The target was an acyl carrier protein from the Terrabacteria group.

Target sequence: MNEFQEEVVDILKNKAAEIFGVDAATLSEKTSFVDDLHAKSVNIVQFASALEDEYEVEVPYMELNKMATFADAAQFIDDKLSM

Starting nanobody, numbered sequentially along the chain: QVKLEESGGGLVQAGGSLRLSCAASGRPPVFKAMGWFRQTPGKERELVAAISYNLRNIHYADSVKGRFTISRDNAKSTVYLQMNSLKPEDTAVYYCAAEAALDGTVYWGPGTQVTVSS

Computed backbone of the complex, before any changes:
Amino acid sequence: MNEFQEEVVDILKNKAAEIFGVDAATLSEKTSFVDDLHAKSVNIVQFASALEDEYEVEVPYMELNKMATFADAAQFIDDKLSM
Amino acid sequence: QVKLEESGGGLVQAGGSLRLSCAASGRPPVFKAMGWFRQTPGKERELVAAISYNLRNIHYADSVKGRFTISRDNAKSTVYLQMNSLKPEDTAVYYCAAEAALDGTVYWGPGTQVTVSS
């Protein structure tokens, strides 16, 4: 995972701590939205909105909902901002 | 209103160096790409170098590879061009350009003159 993707994962970790009350330090790029955090549809929307606010790119619910882990989401953002 | 402004241009002897800067102001958006173009009178504007927001996708024109280095500071919305081993052929107006991530709008600076004398 490259430096930029690490930054994206940090945004997701902090948002997960806010949403679920978990300690962000226990989370990583391998954290699963569903299996580890038990994220529901509303939580996926919250994660998408956080990424859209930070990076000013579209993050459709249907795209983010297909992604299992924070690393997958970070790759998606990285691709959007690679040119 | 978003504005790009170049600085660092001027007159330099062949073999010398210059560093161009271009800062965005006016609450700039996230730029998925920033870069430099150059133009001489009577010729088309040509791409010199471009760099992505994630800093990993970098492009140089063949004529400047190995001599010019592009970089950017995302916190400052600023792009740089380090120009080494300058040649008279590098004489041009250099323009900063930036493309907004959200809507693809391209912003241009007013340009800065670089003149390389023999």

All structures and binding outcomes described here came from computation rather than experiment.

## Step 1: Pro29Phe and Asn54His

For Pro29Phe with Asn54His, the predicted binding verdict was strongly unfavorable. The binder's Pro29, in CDR1, had only grazed target Glu56. Its Asn54, in CDR2, had packed against target Phe4 and hydrogen-bonded to the side chain and backbone of Asp78 and the backbone of Leu81. The variant could not be placed reliably. Histidine may have disrupted this network, although the two replacements were not separated.

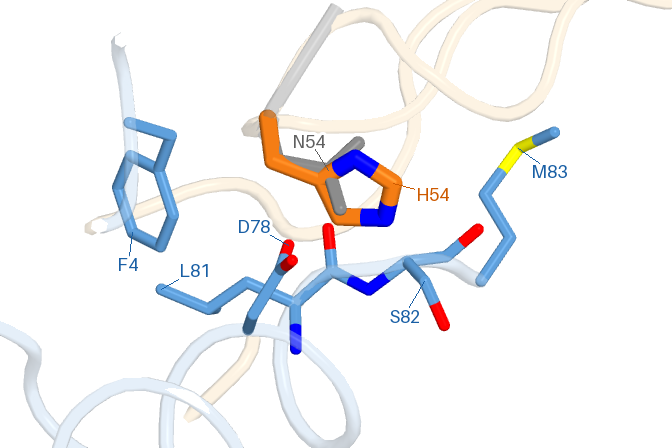
Asn54His laid onto the earlier pose near target Phe4, Asp78 and Leu81, with the old side chain gray, the new one orange and target residues blue. Here and below, any dashes link polar atoms that lie close in one sampled model; some don't hold up in repeat predictions, and the text doesn't count them.

## Step 2: Pro29Glu and Tyr53Trp

With Pro29Glu and Tyr53Trp, predicted affinity fell far below that of the starting design, and no dependable pose emerged. The binder's Tyr53, in CDR2, had rested against target Phe4, Tyr55 and Leu81, forming a backbone hydrogen bond with the last. Tryptophan may have been too large for this hydrophobic patch, or the new glutamate may have repelled target Glu56.

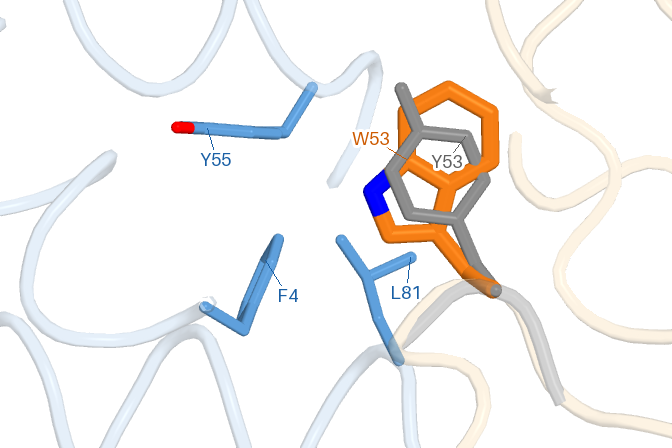
Tyr53Trp laid onto the earlier pose, with target Phe4, Tyr55 and Leu81.

## Step 3: Leu102Ile

Judged against the starting design, the Leu102Ile variant's modelled hold was neither firmer nor looser. The binder's Leu102, in CDR3, had formed a backbone hydrogen bond with target Glu56, whereas isoleucine only brushed that residue. The bond therefore appeared dispensable, and the replacement was not kept.

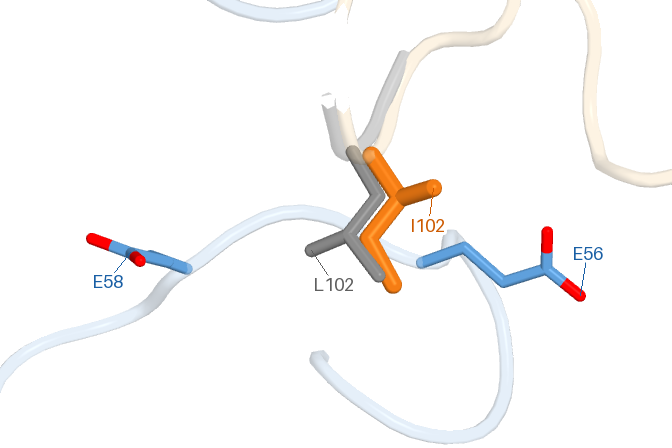
Leu102Ile beside target Glu56 and Glu58.

## Step 4: Ser52Trp and Leu102Met

The change to Ser52Trp and Leu102Met made the predicted hold much looser, leaving the pose uncertain. The binder's Ser52, in CDR2, had lain against target Ser82 and Met83, where an indole ring might find little room. Methionine resembled the leucine it replaced, so tryptophan was the likelier, though unproven, cause.

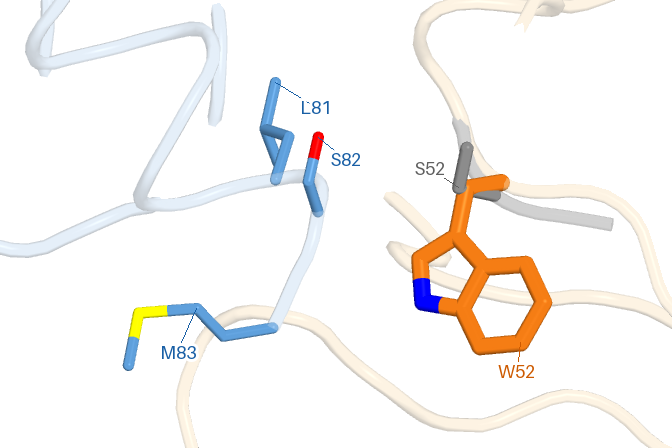
Ser52Trp with target Leu81, Ser82 and Met83.

## Step 5: Val30Phe and Asn54Lys

Val30Phe and Asn54Lys were evaluated together, and the result was a far looser predicted binder with no reliable pose. The binder's Val30, in CDR1, had packed against target Tyr55 and Glu56 and hydrogen-bonded to Glu56 through its backbone. Phenylalanine could have crowded that contact. Lysine, despite a charge complementary to target Asp78, may have been too long to reproduce the bonding of asparagine.

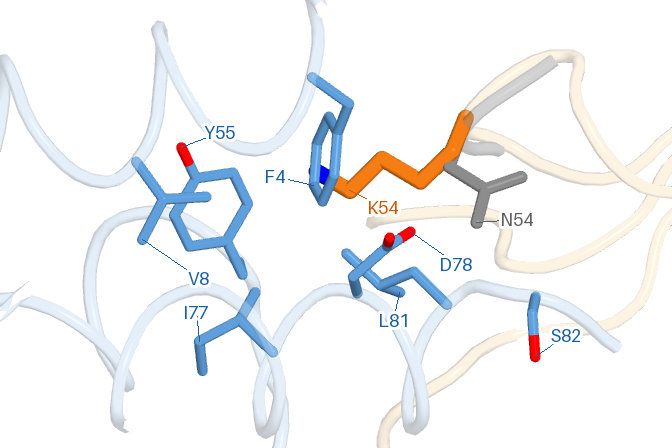
Asn54Lys laid onto the earlier pose, with target residues including Phe4, Asp78 and Leu81.

## Step 6: Ser52Gly

For Ser52Gly, the computed verdict was unfavorable, and the binder's placement became uncertain. Glycine removed the side chain that had met target Ser82 and Met83, and it probably made CDR2 more flexible. Together with step 4, this suggested that the position needed a side chain, but a small one.

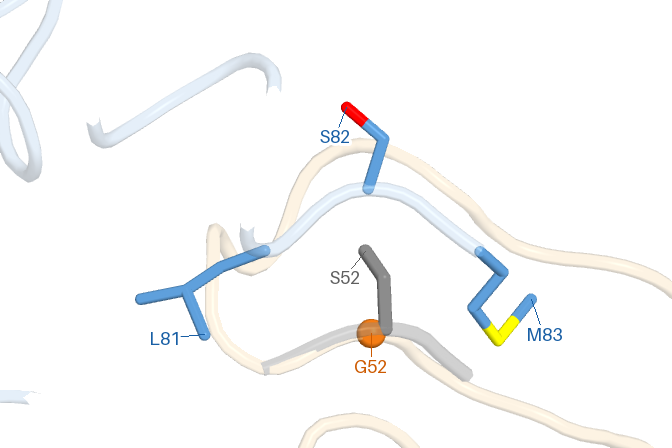
Ser52Gly with target Leu81, Ser82 and Met83.

## Step 7: Tyr53Ile

Predicted affinity declined sharply with Tyr53Ile, and no trustworthy pose was found. Isoleucine was hydrophobic but lacked the flat ring that had spanned target Phe4, Tyr55 and Leu81. Because this replacement was made alone, it pointed to a need for the shape of tyrosine beyond simple hydrophobicity.

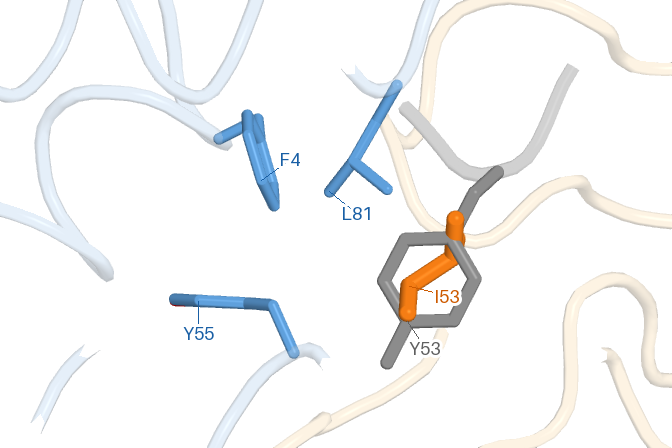
Tyr53Ile with target Phe4, Tyr55 and Leu81.

## Step 8: Ala50Asn and Ser52Pro

Compared with the starting design, the variant carrying Ala50Asn and Ser52Pro had a much looser predicted hold and no well-defined pose. Both original CDR2 residues had packed against target Met83. Asparagine may have suited that nonpolar side chain poorly, while proline could have distorted the loop bearing the binder's Tyr53 and Asn54.

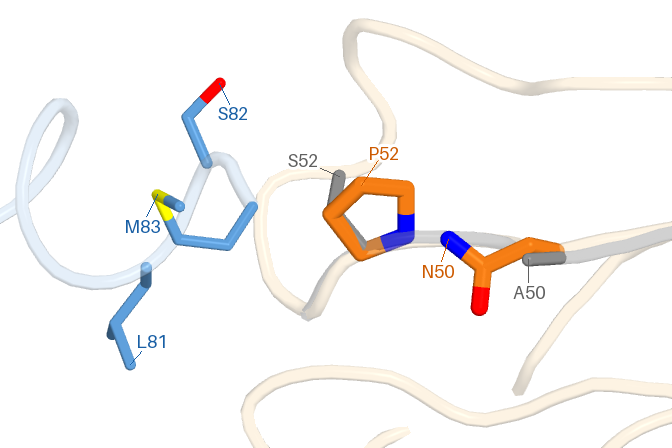
Ser52Pro and Ala50Asn with target Leu81, Ser82 and Met83.

## Step 9: Leu102Asn

The effect of Leu102Asn was a tighter predicted hold. Asparagine kept the backbone hydrogen bond to target Glu56 and also packed against that residue. Elsewhere, the binder's Arg56 gained a hydrogen bond to target Asn2, and its Asn57 gained contact with target Ser82. A small polar side chain plausibly suited this acidic neighborhood better than leucine or isoleucine. The variant became the best design so far.

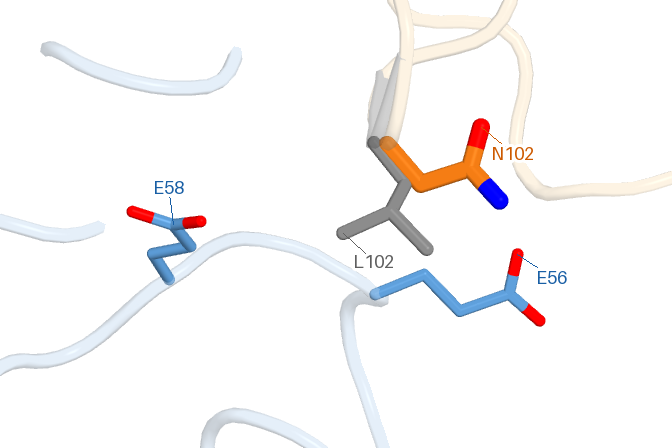
Leu102Asn beside target Glu56 and Glu58.

## Step 10: Asn57Thr and Glu99Arg

Asn57Thr and Glu99Arg together gave a tighter predicted binder than the best design so far. In CDR2, Asn57 had only packed against target Ser82 and Met83, whereas threonine hydrogen-bonded to the Ser82 backbone while staying against Met83. Neither residue at CDR3 position 99 made lasting contact, although arginine might have favored the acidic target from a distance. Their shares were unresolved here, and both were carried forward.

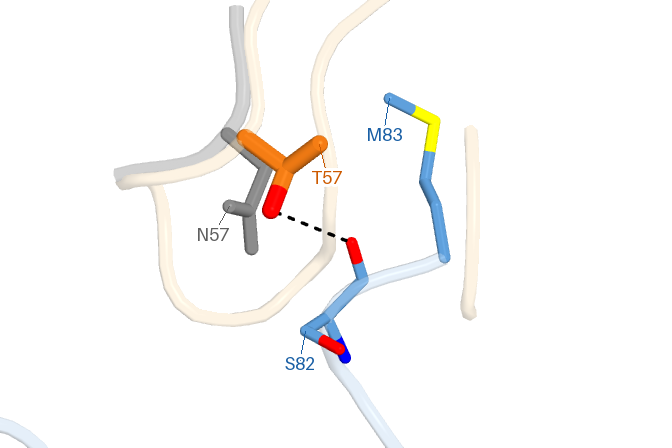
Asn57Thr with target Ser82 and Met83.

## Step 11: Tyr53Asp and Arg56Tyr

For Tyr53Asp with Arg56Tyr, the modelled verdict was strongly unfavorable, and no reliable pose remained. Aspartate substituted a charge for the ring that had covered the target's hydrophobic patch. The binder's Arg56, in CDR2, had hydrogen-bonded to target Asn2 and formed a salt bridge with Asp78, which neutral tyrosine could not supply. Either loss might have sufficed.

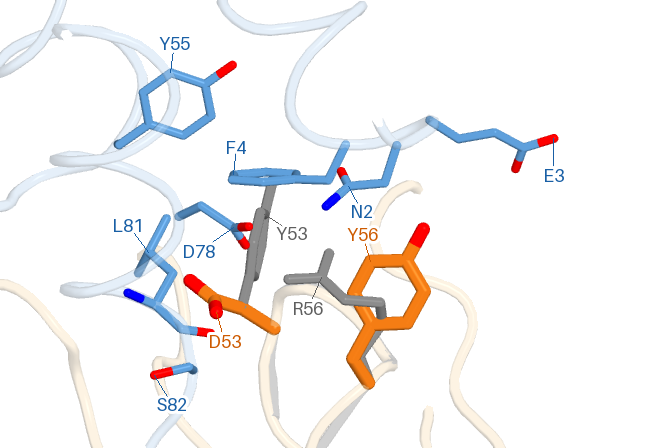
Tyr53Asp and Arg56Tyr laid onto the earlier pose, with target residues including Asn2, Phe4, Tyr55, Asp78 and Leu81.

## Step 12: Ile58Asn

With Ile58Asn, computed affinity dropped far below that of the best design so far, and the pose became uncertain. The binder's Ile58, in CDR2, had made only marginal contact with target Met83, so the contacts did not explain the size of the decline.

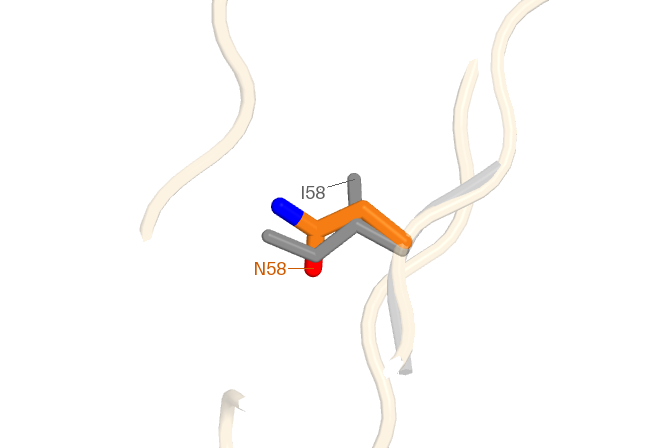
Ile58Asn laid onto the earlier pose, with no target residue close enough to be drawn.

## Step 13: Ala33Val and Ile58Asn

Judged against the best design so far, the variant with Ala33Val and Ile58Asn had a firmer predicted hold. Valine, in CDR1, packed against target Met83 as alanine had, and Asn58 only skimmed it. The binder's Thr57 gained a hydrogen bond to the Met83 backbone, while its Ala50 lost contact with Met83 and its Tyr53 lost the backbone bond to target Leu81.

This variant differed from that of step 12 only by valine, which thus accounted for the reversal, perhaps by seating the methionine more snugly. Whether Asn58 itself helped was unclear. Both replacements were kept.

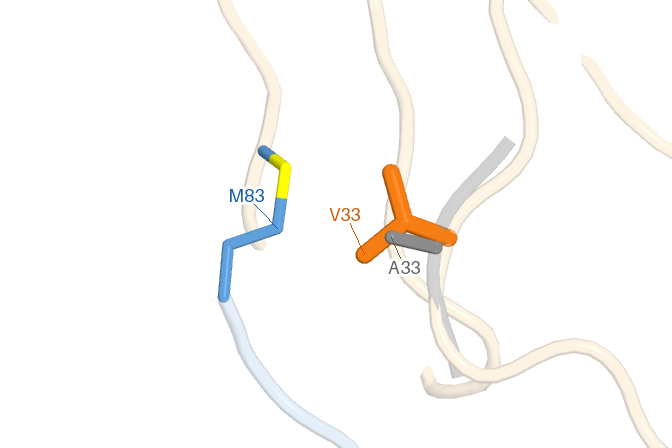
Ala33Val with target Met83.

## Step 14: Thr57Asn

The reversion Thr57Asn loosened the predicted hold. Asparagine packed against target Ser82 and Met83 but lacked the hydrogen bond that threonine had made to the Met83 backbone. This isolated a benefit of threonine, probably because it offered a hydroxyl group for bonding while still packing against the methionine. Thr57 was retained.

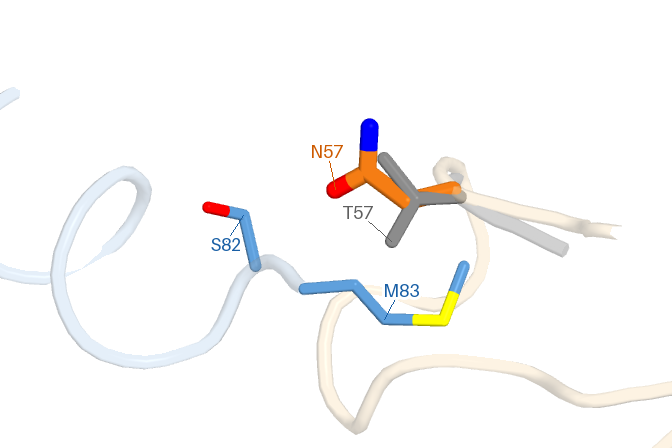
Thr57Asn with target Ser82 and Met83.

## Step 15: Pro29Val and Asn58Ile

Pro29Val and Asn58Ile, evaluated together, gave a far looser predicted binder than the best design so far. Valine grazed target Glu56 as proline had, and Ile58 made no persistent contact. The binder's Tyr53 regained its backbone bond to target Leu81, but its Thr57 lost the bond to the Met83 backbone. That loss echoed step 14, although removing proline may also have relaxed CDR1.

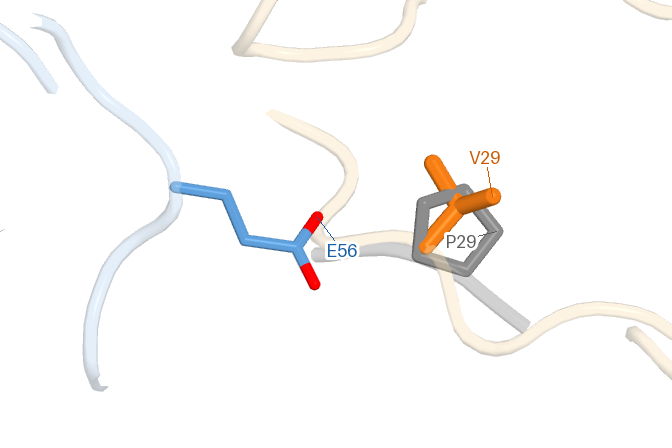
Pro29Val beside target Glu56.

## Step 16: Ile51Asp

For Ile51Asp, the predicted verdict was strongly unfavorable, with no credible pose. The binder's Ile51, in CDR2, had scarcely met target Met83. This residue usually points into the nanobody core, so a charge there may have unsettled the loop.

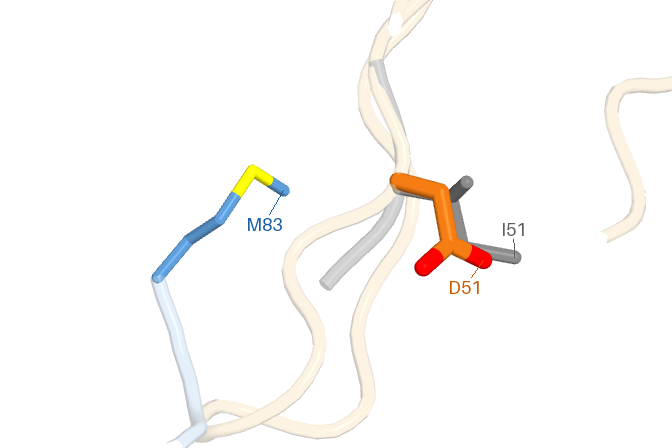
Ile51Asp laid onto the earlier pose, with target Met83.

## Step 17: Arg56Pro

Modelled affinity declined steeply with Arg56Pro, and the binder could not be placed with confidence. Arginine had packed against target Asn2 and formed the salt bridge with Asp78. Proline removed the positive charge, as tyrosine had in step 11, and may additionally have strained the CDR2 backbone.

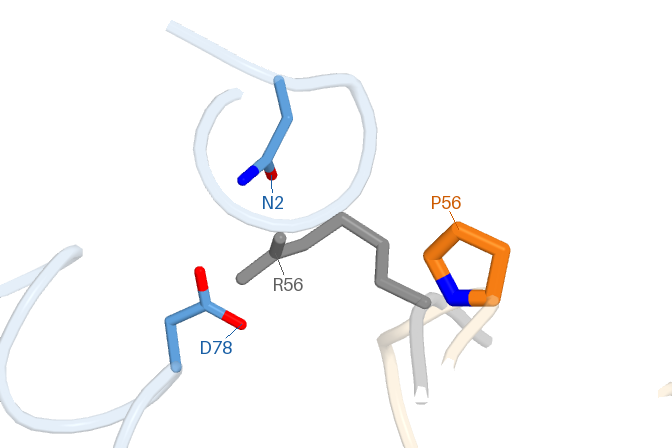
Arg56Pro laid onto the earlier pose, with target Asn2 and Asp78.

## Step 18: Ser52Tyr

Relative to the best design so far, Ser52Tyr had a much looser predicted hold and an unresolved pose. The serine had packed against target Ser82. Tyrosine, like tryptophan, was probably too bulky there, and the results with glycine and proline suggested that loop geometry also mattered.

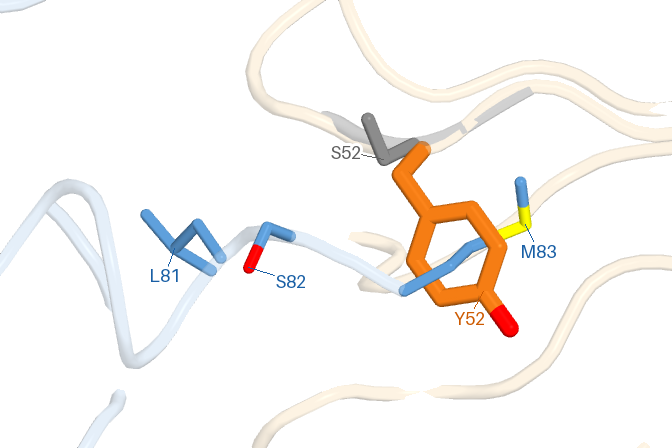
Ser52Tyr laid onto the earlier pose, with target Leu81, Ser82 and Met83.

## Step 19: Ile51Leu and Asn58Tyr

The change to Ile51Leu and Asn58Tyr greatly loosened the predicted hold and left no dependable pose. Both original residues had been at the fringe of target Met83, so direct contacts offered little explanation. Altered packing within CDR2 was possible, but neither replacement could be singled out.

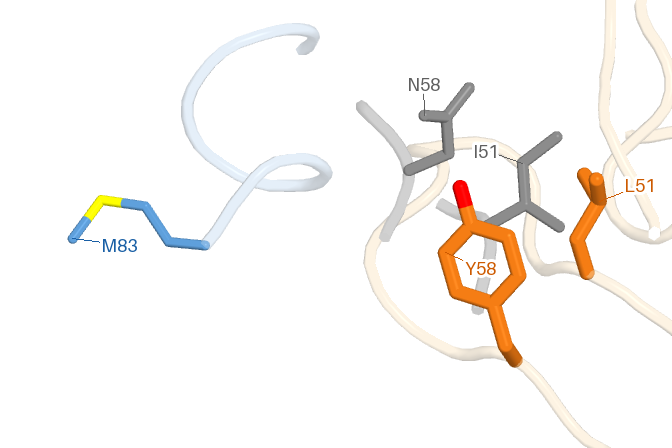
Ile51Leu and Asn58Tyr with target Met83.

## The resulting design

The best design overall came from step 13 and carried Ala33Val, Asn57Thr, Ile58Asn, Glu99Arg and Leu102Asn. It was predicted to bind far better than the starting nanobody, with a confidently modelled interface.

Final sequence: QVKLEESGGGLVQAGGSLRLSCAASGRPPVFKVMGWFRQTPGKERELVAAISYNLRTNHYADSVKGRFTISRDNAKSTVYLQMNSLKPEDTAVYYCAARAANDGTVYWGPGTQVTVSS

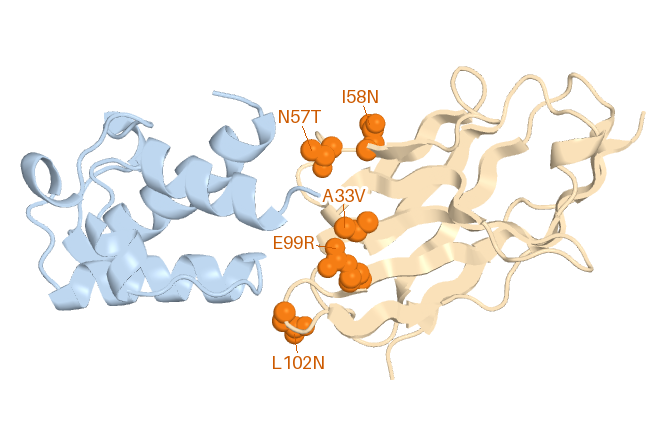
The whole final complex, with the target pale blue, the binder pale orange and side chains that differ from the start shown as orange spheres.

The predictions favored an interface carried mainly by CDR2. They favored the binder's Tyr53 ring against the target's helical Phe4, Tyr55 and Leu81, and its positively charged Arg56 opposite target Asp78. The binder's compact, polar Asn54 bonded to target Asp78 and Leu81, and its small, hydrophobic Val30 met target Tyr55 and Glu56, although both were only ever replaced alongside another residue.

At the target's C-terminal Ser82 and Met83, the predictions favored modest side chains on the binder: serine at 52, valine at 33 and a hydrogen-bonding threonine at 57. Asparagine at 58 was favorable only in company with Val33. A small polar residue was preferred at 102, though it was not among the final design's main contacts, and the value of Arg99 remained unresolved.

The predictions disfavored bulk or glycine at binder position 52, loss of the tyrosine at 53, proline at 56 and a negative charge at 51. Every variant lacking Pro29 also fared much worse, although always with a second replacement, so even residues at the edge of the interface warranted caution.